# Fitting a nanobody to a strand and its neighbouring helix

An exposed strand offers backbone hydrogen bonds, while the helix beside it mixes small nonpolar side chains with charged ones. How can one binder satisfy both? This site on a STAS/SEC14 domain-containing protein from Sphingomonas poses that problem for a nanobody. All structures and outcomes here are computed predictions, untested by experiment.

Target sequence: MTPRFEIVANPALNLVTITIGGFFAQPDIDVFEQARDAAHRQLRCGPNQQLTLVDMREMMIQSQEAIVGFQRVLNNPATKSKRIAIVTGKTLARMQVERAAERRDVQYFSGEPEEAQTWLLNG

Starting nanobody: QLQLVESGGGLVQPGGSLRLSCEASGFTISTNNMGWYRQAPGKQRELVAFILSNGDTLYADSVKGRFTISRDNAKNTVYLQMNSLRPEDTAIYYCATTEAGVITFNSGNDYWGKGTPVTVSS

Co-folded model of the target and the binder:
Amino acid sequence: MTPRFEIVANPALNLVTITIGGFFAQPDIDVFEQARDAAHRQLRCGPNQQLTLVDMREMMIQSQEAIVGFQRVLNNPATKSKRIAIVTGKTLARMQVERAAERRDVQYFSGEPEEAQTWLLNG
Amino acid sequence: QLQLVESGGGLVQPGGSLRLSCEASGFTISTNNMGWYRQAPGKQRELVAFILSNGDTLYADSVKGRFTISRDNAKNTVYLQMNSLRPEDTAIYYCATTEAGVITFNSGNDYWGKGTPVTVSS
């Protein structure tokens, strides 16, 4: 269950799209945070103005340590997105991230990413 | 026609240094993101260092302060300077590329070189 991600910056839309899957150890999360921050720097907007789409449909159940690591990344106020749409799989075990982010600027979607992107862009 | 050719690997003692090179042909590296990955026997391939088209760099925590990624656009070549080498750095090192704006980690969509072996052993 190799940890993996792809991060795509779209400066025209102030959008970062993240596809993430597998099992993560803390060093993998540190690389992910660096990569996410690098993608933010590719955008034209100022800090905290970016939109973020996260497709985590391929994420496995994470260790407690990894959950804490992802919560730290998600809750860093210096890099907080204006809005986040999170696409989850059908599994309720993936609710690990939902517990940490009960906020109006985070929306969860089941199924295909198109609905999530529409919500992000139409606000 | 698109090729990435790694070189500069070899056998080195702990504490030593190596400089890996990745020469690209069939495309111009200045418009792409370039990265170095490594895979030790029986382990997953992992990111070592990445340099974006705008010059930003990122590093795995295990190599920060010891390894430096750089590029020479005139030679269409990306480098990995590896200092203070340790036995755990033993791996096959691969060069890879993505379009600007795309950063990947263990994705199957990267363009890859064939790899250059590095062994750190007394």

Numbering is sequential along each chain, and residues belong to the binder unless labelled as the target's. Initially, the binder's CDR3 loop pairs with the strand at target F5, I7 and A9, while CDR2 lies against the helix.

## D56W, Y59H, T104R and N106Y

Problem: D56 forms a salt bridge with target R41, Y59 a backbone hydrogen bond with target Q34, and T104 and N106 touch target E6 and T2 through R4, respectively. Should this design keep, gain or lose binding?

Solution: It is likely to lose a great deal. No reliable binding arrangement emerges, so no single change can be blamed.

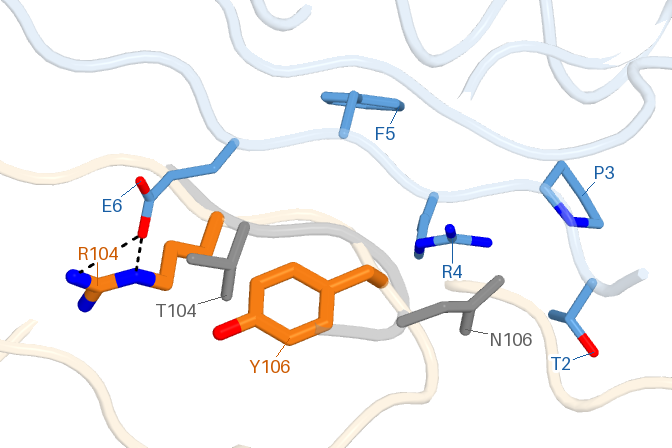
N106Y and T104R, with old side chains gray and new ones orange, beside target T2 through E6 in blue. The close-ups each come from a single predicted structure, whose polar contacts are dashed; a bond that most other predictions lack is treated as absent in the text.

## D56Y, Y59N, V102I and N109D

Problem: D56 and Y59 hold target R41 and Q34, V102 rests against target E6 and V8, and N109 grazes target E6. Is this design predicted to bind more strongly?

Solution: No, it appears far weaker, with no dependable placement. Losing the salt bridge may contribute.

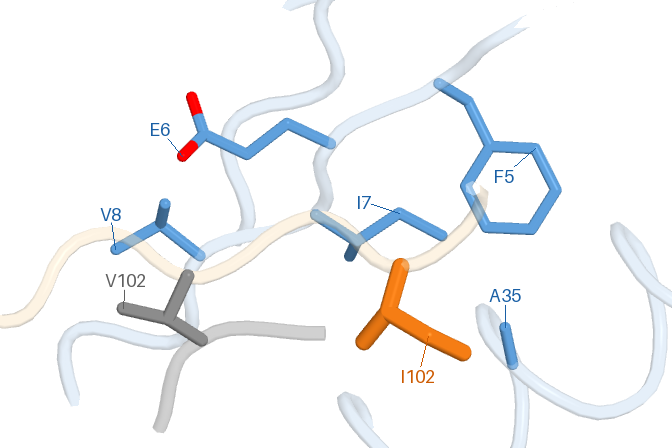
V102I overlaid on the earlier pose, near target E6 and V8.

## L58M, G101L, T104R and F105W

Problem: L58 touches target Q34 and A35, G101 pairs with target A9, T104 meets target E6, and F105 nestles among target P3, F5, D28 and V31. Do these changes reduce predicted affinity?

Solution: Yes, they reduce it. M58 keeps its neighbours, L101 adds contacts and R104 gains a salt bridge to target E6. However, W105 loses target P3 and D28, and I103 loses target A39. Tryptophan may be too bulky here.

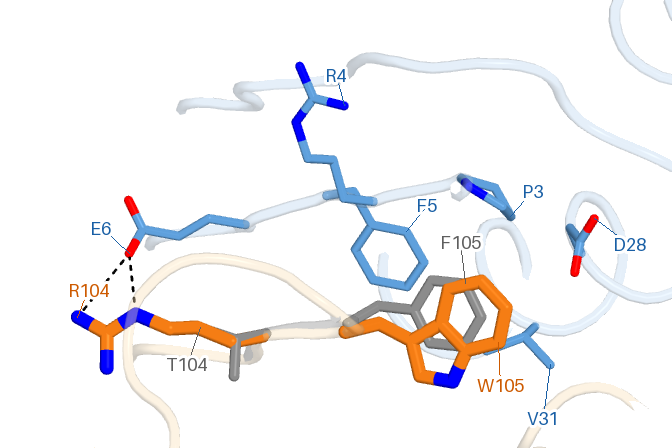
F105W and T104R near target P3, E6, D28 and V31.

## F105Y

Problem: The F105 ring sits beside acidic target D28 but cannot hydrogen bond to it. How does tyrosine alter recognition?

Solution: Predicted recognition improves, making this the running best. Y105 keeps the old contacts and adds a hydrogen bond to target D28. Its hydroxyl probably satisfies the carboxylate without disturbing the ring's fit.

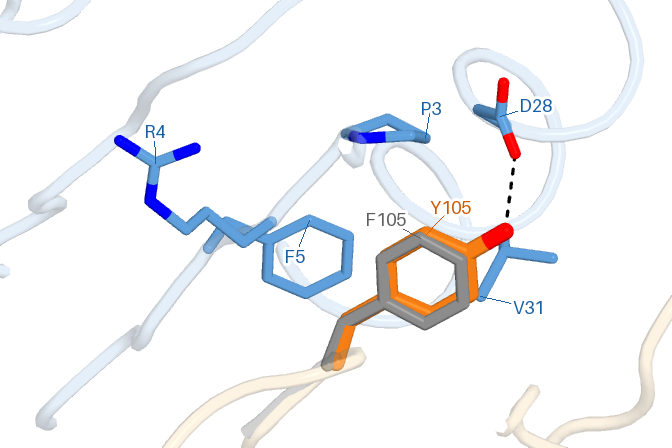
F105Y among target P3, F5, D28 and V31.

## L52I and I103Y

Problem: L52 touches target A38 and Q42, while I103 pairs with target I7 and lies against target A35, A38 and A39. Is this design expected to bind worse than the running best?

Solution: Yes, far worse, with no trustworthy pose. The space against those alanines may be too tight for tyrosine, though L52I could also matter.

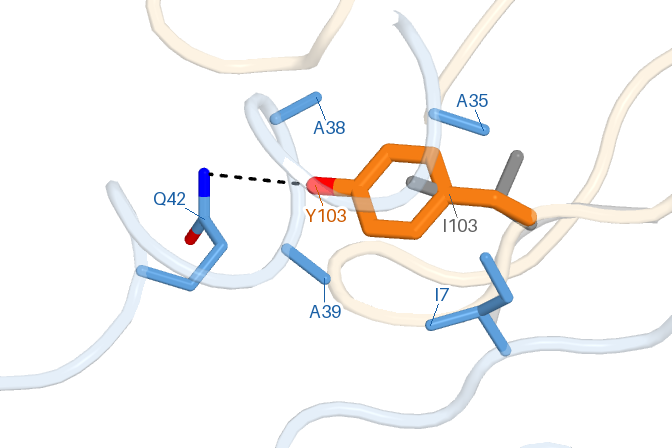
I103Y beside target I7, A35, A38 and A39.

## L52N, Y59Q, G101W and Y105M

Problem: L52 and Y59 meet the helix, G101 bonds through its backbone to target A9 and Q42, and Y105 bonds to target D28. Would ordering this design give a better binder?

Solution: No, a far worse one is predicted, and its position is uncertain. Methionine lacks tyrosine's ring and hydroxyl, one of several possible causes.

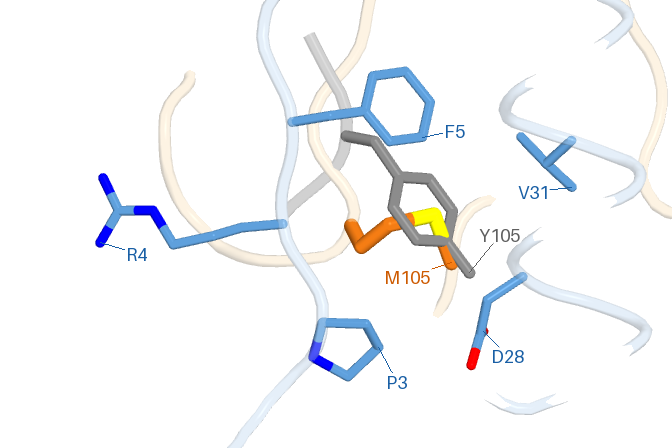
Y105M among target P3, F5, D28 and V31.

## L52Y, Y59T, V102T and N106F

Problem: L52 and Y59 contact the helix, V102 touches target E6 and V8, and N106 hydrogen bonds to the backbone of target P3. Should we expect binding to hold, rise or fall?

Solution: It is likely to fall sharply, and no convincing complex forms. Phenylalanine cannot replace asparagine's side-chain hydrogen bond, which may be part of the cost.

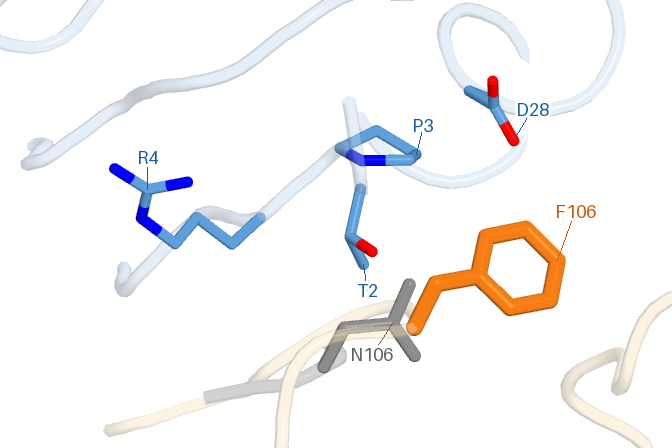
N106F near target T2, P3 and R4.

## G101D and V102I

Problem: G101 bonds to target A9 and Q42, and V102 lies across target E6 and V8. Is stronger binding predicted?

Solution: No, it appears much weaker. Without a reliable pose, contacts cannot explain why.

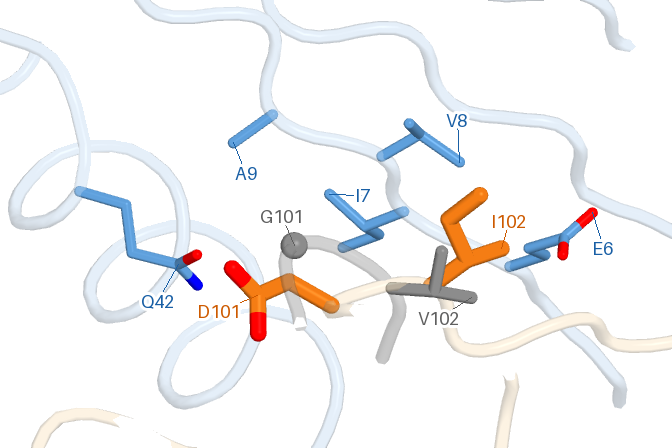
G101D and V102I overlaid on the earlier pose, beside target E6, V8, A9 and Q42.

## G101Y, I103L, T104M and S107L

Problem: G101 and I103 pair with target A9 and I7, while T104 and S107 only brush the strand. Do these changes lower computed affinity?

Solution: Yes, greatly, leaving the binder without a settled position. Leucine's different branching might fit the helix poorly, but that change is not isolated.

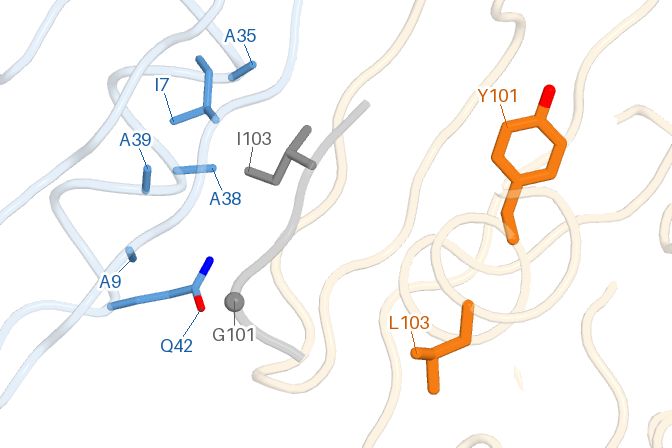
G101Y and I103L overlaid on the earlier pose, near target I7, A9, A35 and A39.

## S53T and L58I

Problem: S53 has no lasting target contact, and L58 leans on target Q34 and A35. How does recognition respond?

Solution: It is predicted to improve, and both changes join Y105 in the running best. I58 touches the same residues and T53 gains no steady partner, so contacts leave the gain unexplained.

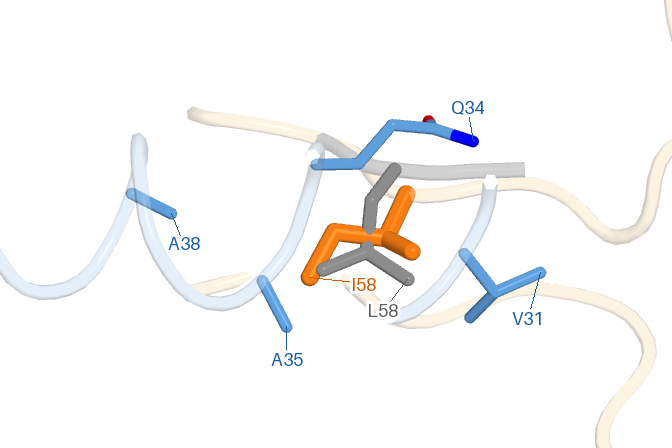
L58I beside target Q34 and A35.

## D56S and Y59I

Problem: D56 pairs its charge with target R41, and Y59 bonds to target Q34. Is modelled binding worse than for the running best?

Solution: Yes, worse. I59 preserves the backbone bond, but S56 hardly reaches target R41 and D61 loses contact with target D30. The missing salt bridge is a plausible cause.

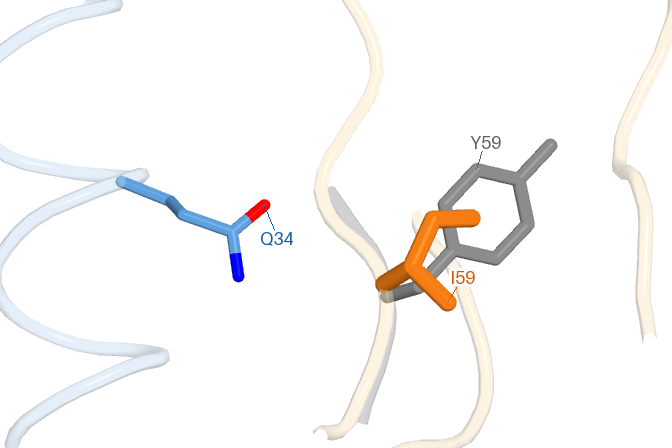
Y59I beside target Q34.

## G101N, T104S, G108R and N109K

Problem: G101 bonds to target A9 and Q42, T104 touches target E6, and G108 and N109 have no steady partners. Would ordering this design give a better binder?

Solution: Yes, a better one is predicted, and all four changes enter the running best. N101 adds a hydrogen bond to the backbone of target A9, while target E6 gains a hydrogen bond from S104 and a salt bridge from R108. K109 remains unengaged. A100 now bonds to target Q42, and N106 trades contact with target T2 for a bond to the backbone of target F5. This richer polar network probably helps.

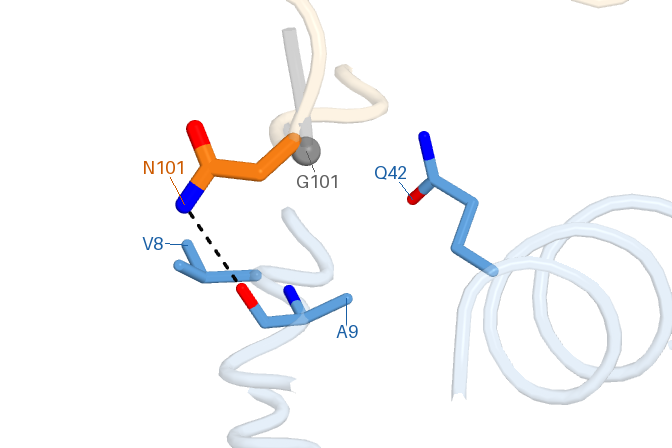
G101N near target V8, A9 and Q42.

## A100Q and N101L

Problem: The A100 backbone bonds to target Q42, and the N101 side chain to target A9. Is this design expected to keep, gain or lose binding?

Solution: It is likely to lose binding. Both bonds disappear, although L101 retains backbone pairing and touches target P11 and Q42. Nonpolar contact seems a poor substitute here.

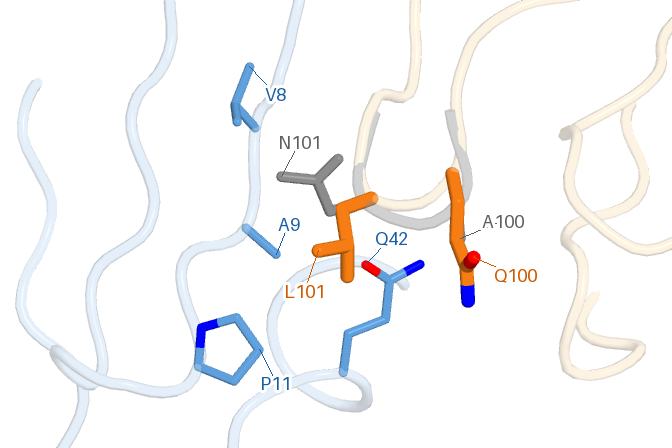
N101L and A100Q near target A9, P11 and Q42.

## A100E and Y105R

Problem: A100 bonds to target Q42, and Y105 sits among target P3, F5, D28 and V31. Is this design predicted to bind more tightly?

Solution: No, it appears far weaker. E100 keeps the backbone bond and R105 forms a salt bridge with target D28, but contact with target V31 goes, and N106 loses target R4 and F5. Charge pairing apparently cannot replace the ring, though E100 may share responsibility.

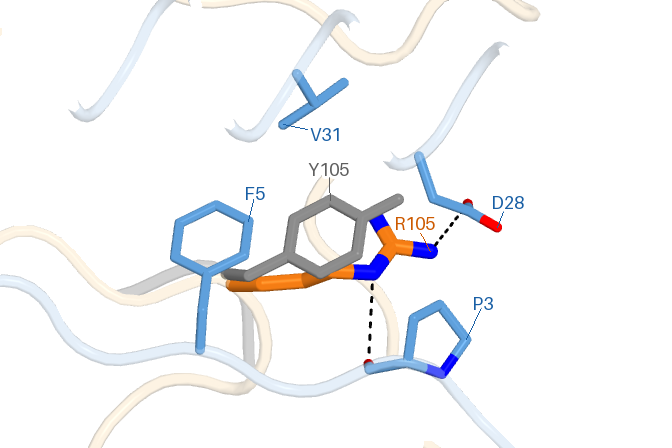
Y105R among target P3, F5, D28 and V31.

## D56I, V102H, I103T and S104Y

Problem: D56 pairs with target R41, V102 and S104 touch target E6, and I103 meets the helix's alanines. Do these changes reduce expected affinity?

Solution: Yes, severely, and no credible pose remains. Removing a salt bridge while making two nonpolar contacts polar could explain it.

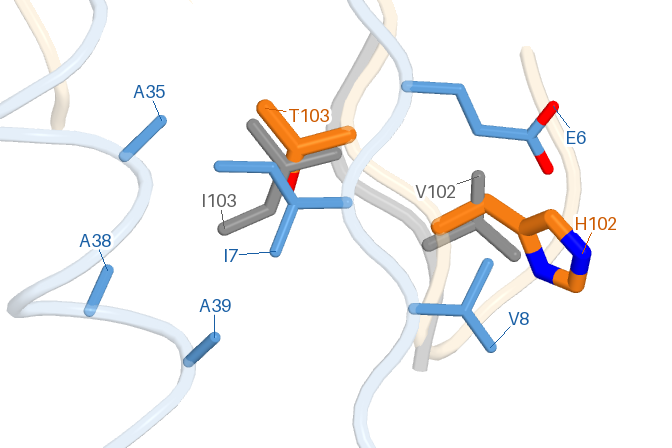
I103T and V102H near target E6, V8, A35 and A39.

## T31D and N106S

Problem: T31, in CDR1, has no steady target contact, while N106 bonds to the backbone of target P3 and F5. How is recognition altered?

Solution: Predicted recognition worsens. D31 finds no partner, S106 only skims target P3 and R4, and S104 sits less snugly against target E6. Serine is probably too short to make asparagine's bonds.

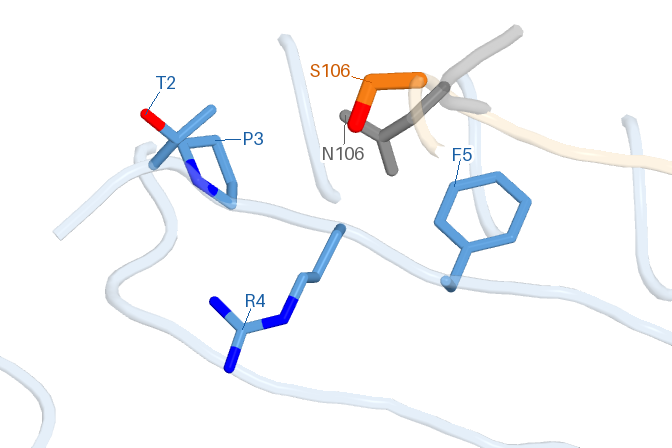
N106S beside target P3, R4 and F5.

## N101M, V102Y, S104R and Y105D

Problem: These four positions line the strand from target F5 to A9, with Y105 also bonding to target D28. Is predicted binding worse than for the running best?

Solution: Yes, far worse, with no clear docking position. Among other possibilities, D105 may repel target D28.

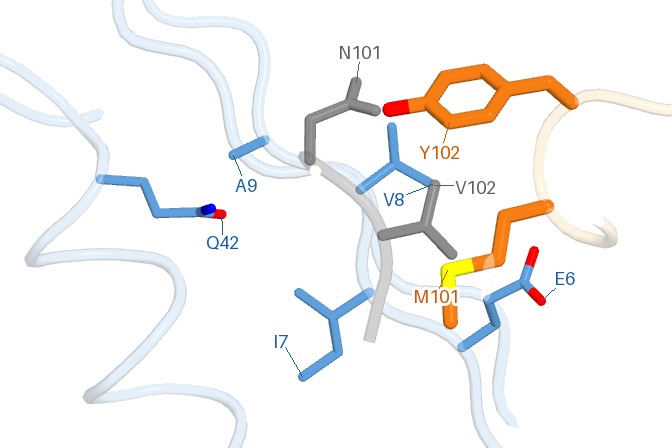
N101M and V102Y overlaid on the earlier pose, near target E6, V8 and A9.

## R108L

Problem: R108 forms a salt bridge with target E6. Would ordering the leucine version give a better binder?

Solution: No, a worse one is predicted. L108 makes no lasting contact, L52 loses target A38, and D61 loses target P27 and D30. This lone change suggests that the salt bridge matters.

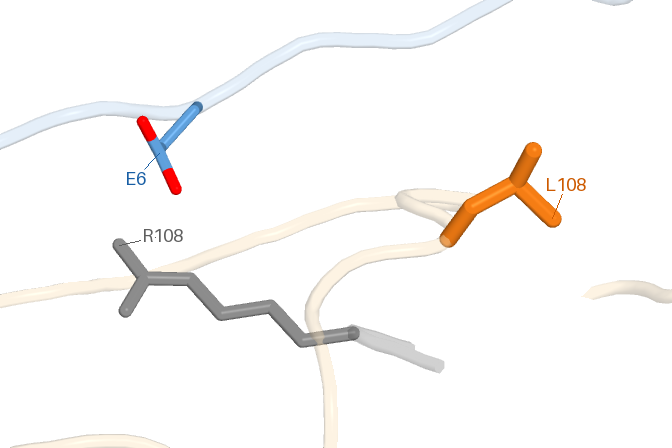
R108L near target E6.

## What this target wants

The best design overall carries S53T, L58I, G101N, T104S, F105Y, G108R and N109K. It is predicted to bind far better than the start, with a confidently modelled interface.

Final sequence: QLQLVESGGGLVQPGGSLRLSCEASGFTISTNNMGWYRQAPGKQRELVAFILTNGDTIYADSVKGRFTISRDNAKNTVYLQMNSLRPEDTAIYYCATTEANVISYNSRKDYWGKGTPVTVSS

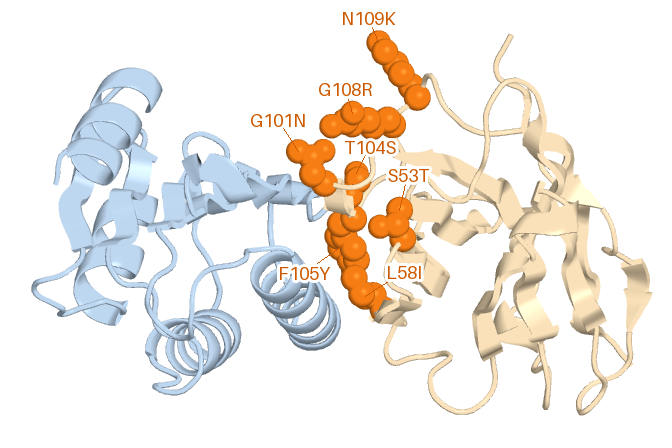
The final complex, with the target pale blue, the binder pale orange and changed side chains as orange spheres.

The predictions favor a CDR3 whose backbone pairs with the target strand at binder positions 101, 103 and 105. Single changes give the clearest support to tyrosine at 105, offering a ring and a hydrogen bond to target D28, and arginine at 108, facing target E6.

Grouped changes suggest compact polar side chains at 101, 104 and 106 (asparagine, serine and asparagine), valine at 102 and isoleucine at 103. Along the helix, they favor aliphatic L52 and I58, with acidic D56 opposite target R41.

The predictions disfavor designs that put bulky aromatics at 101 through 103, remove the ring at 105 or give up either salt bridge. A new contact seems most useful when it leaves the existing fit intact.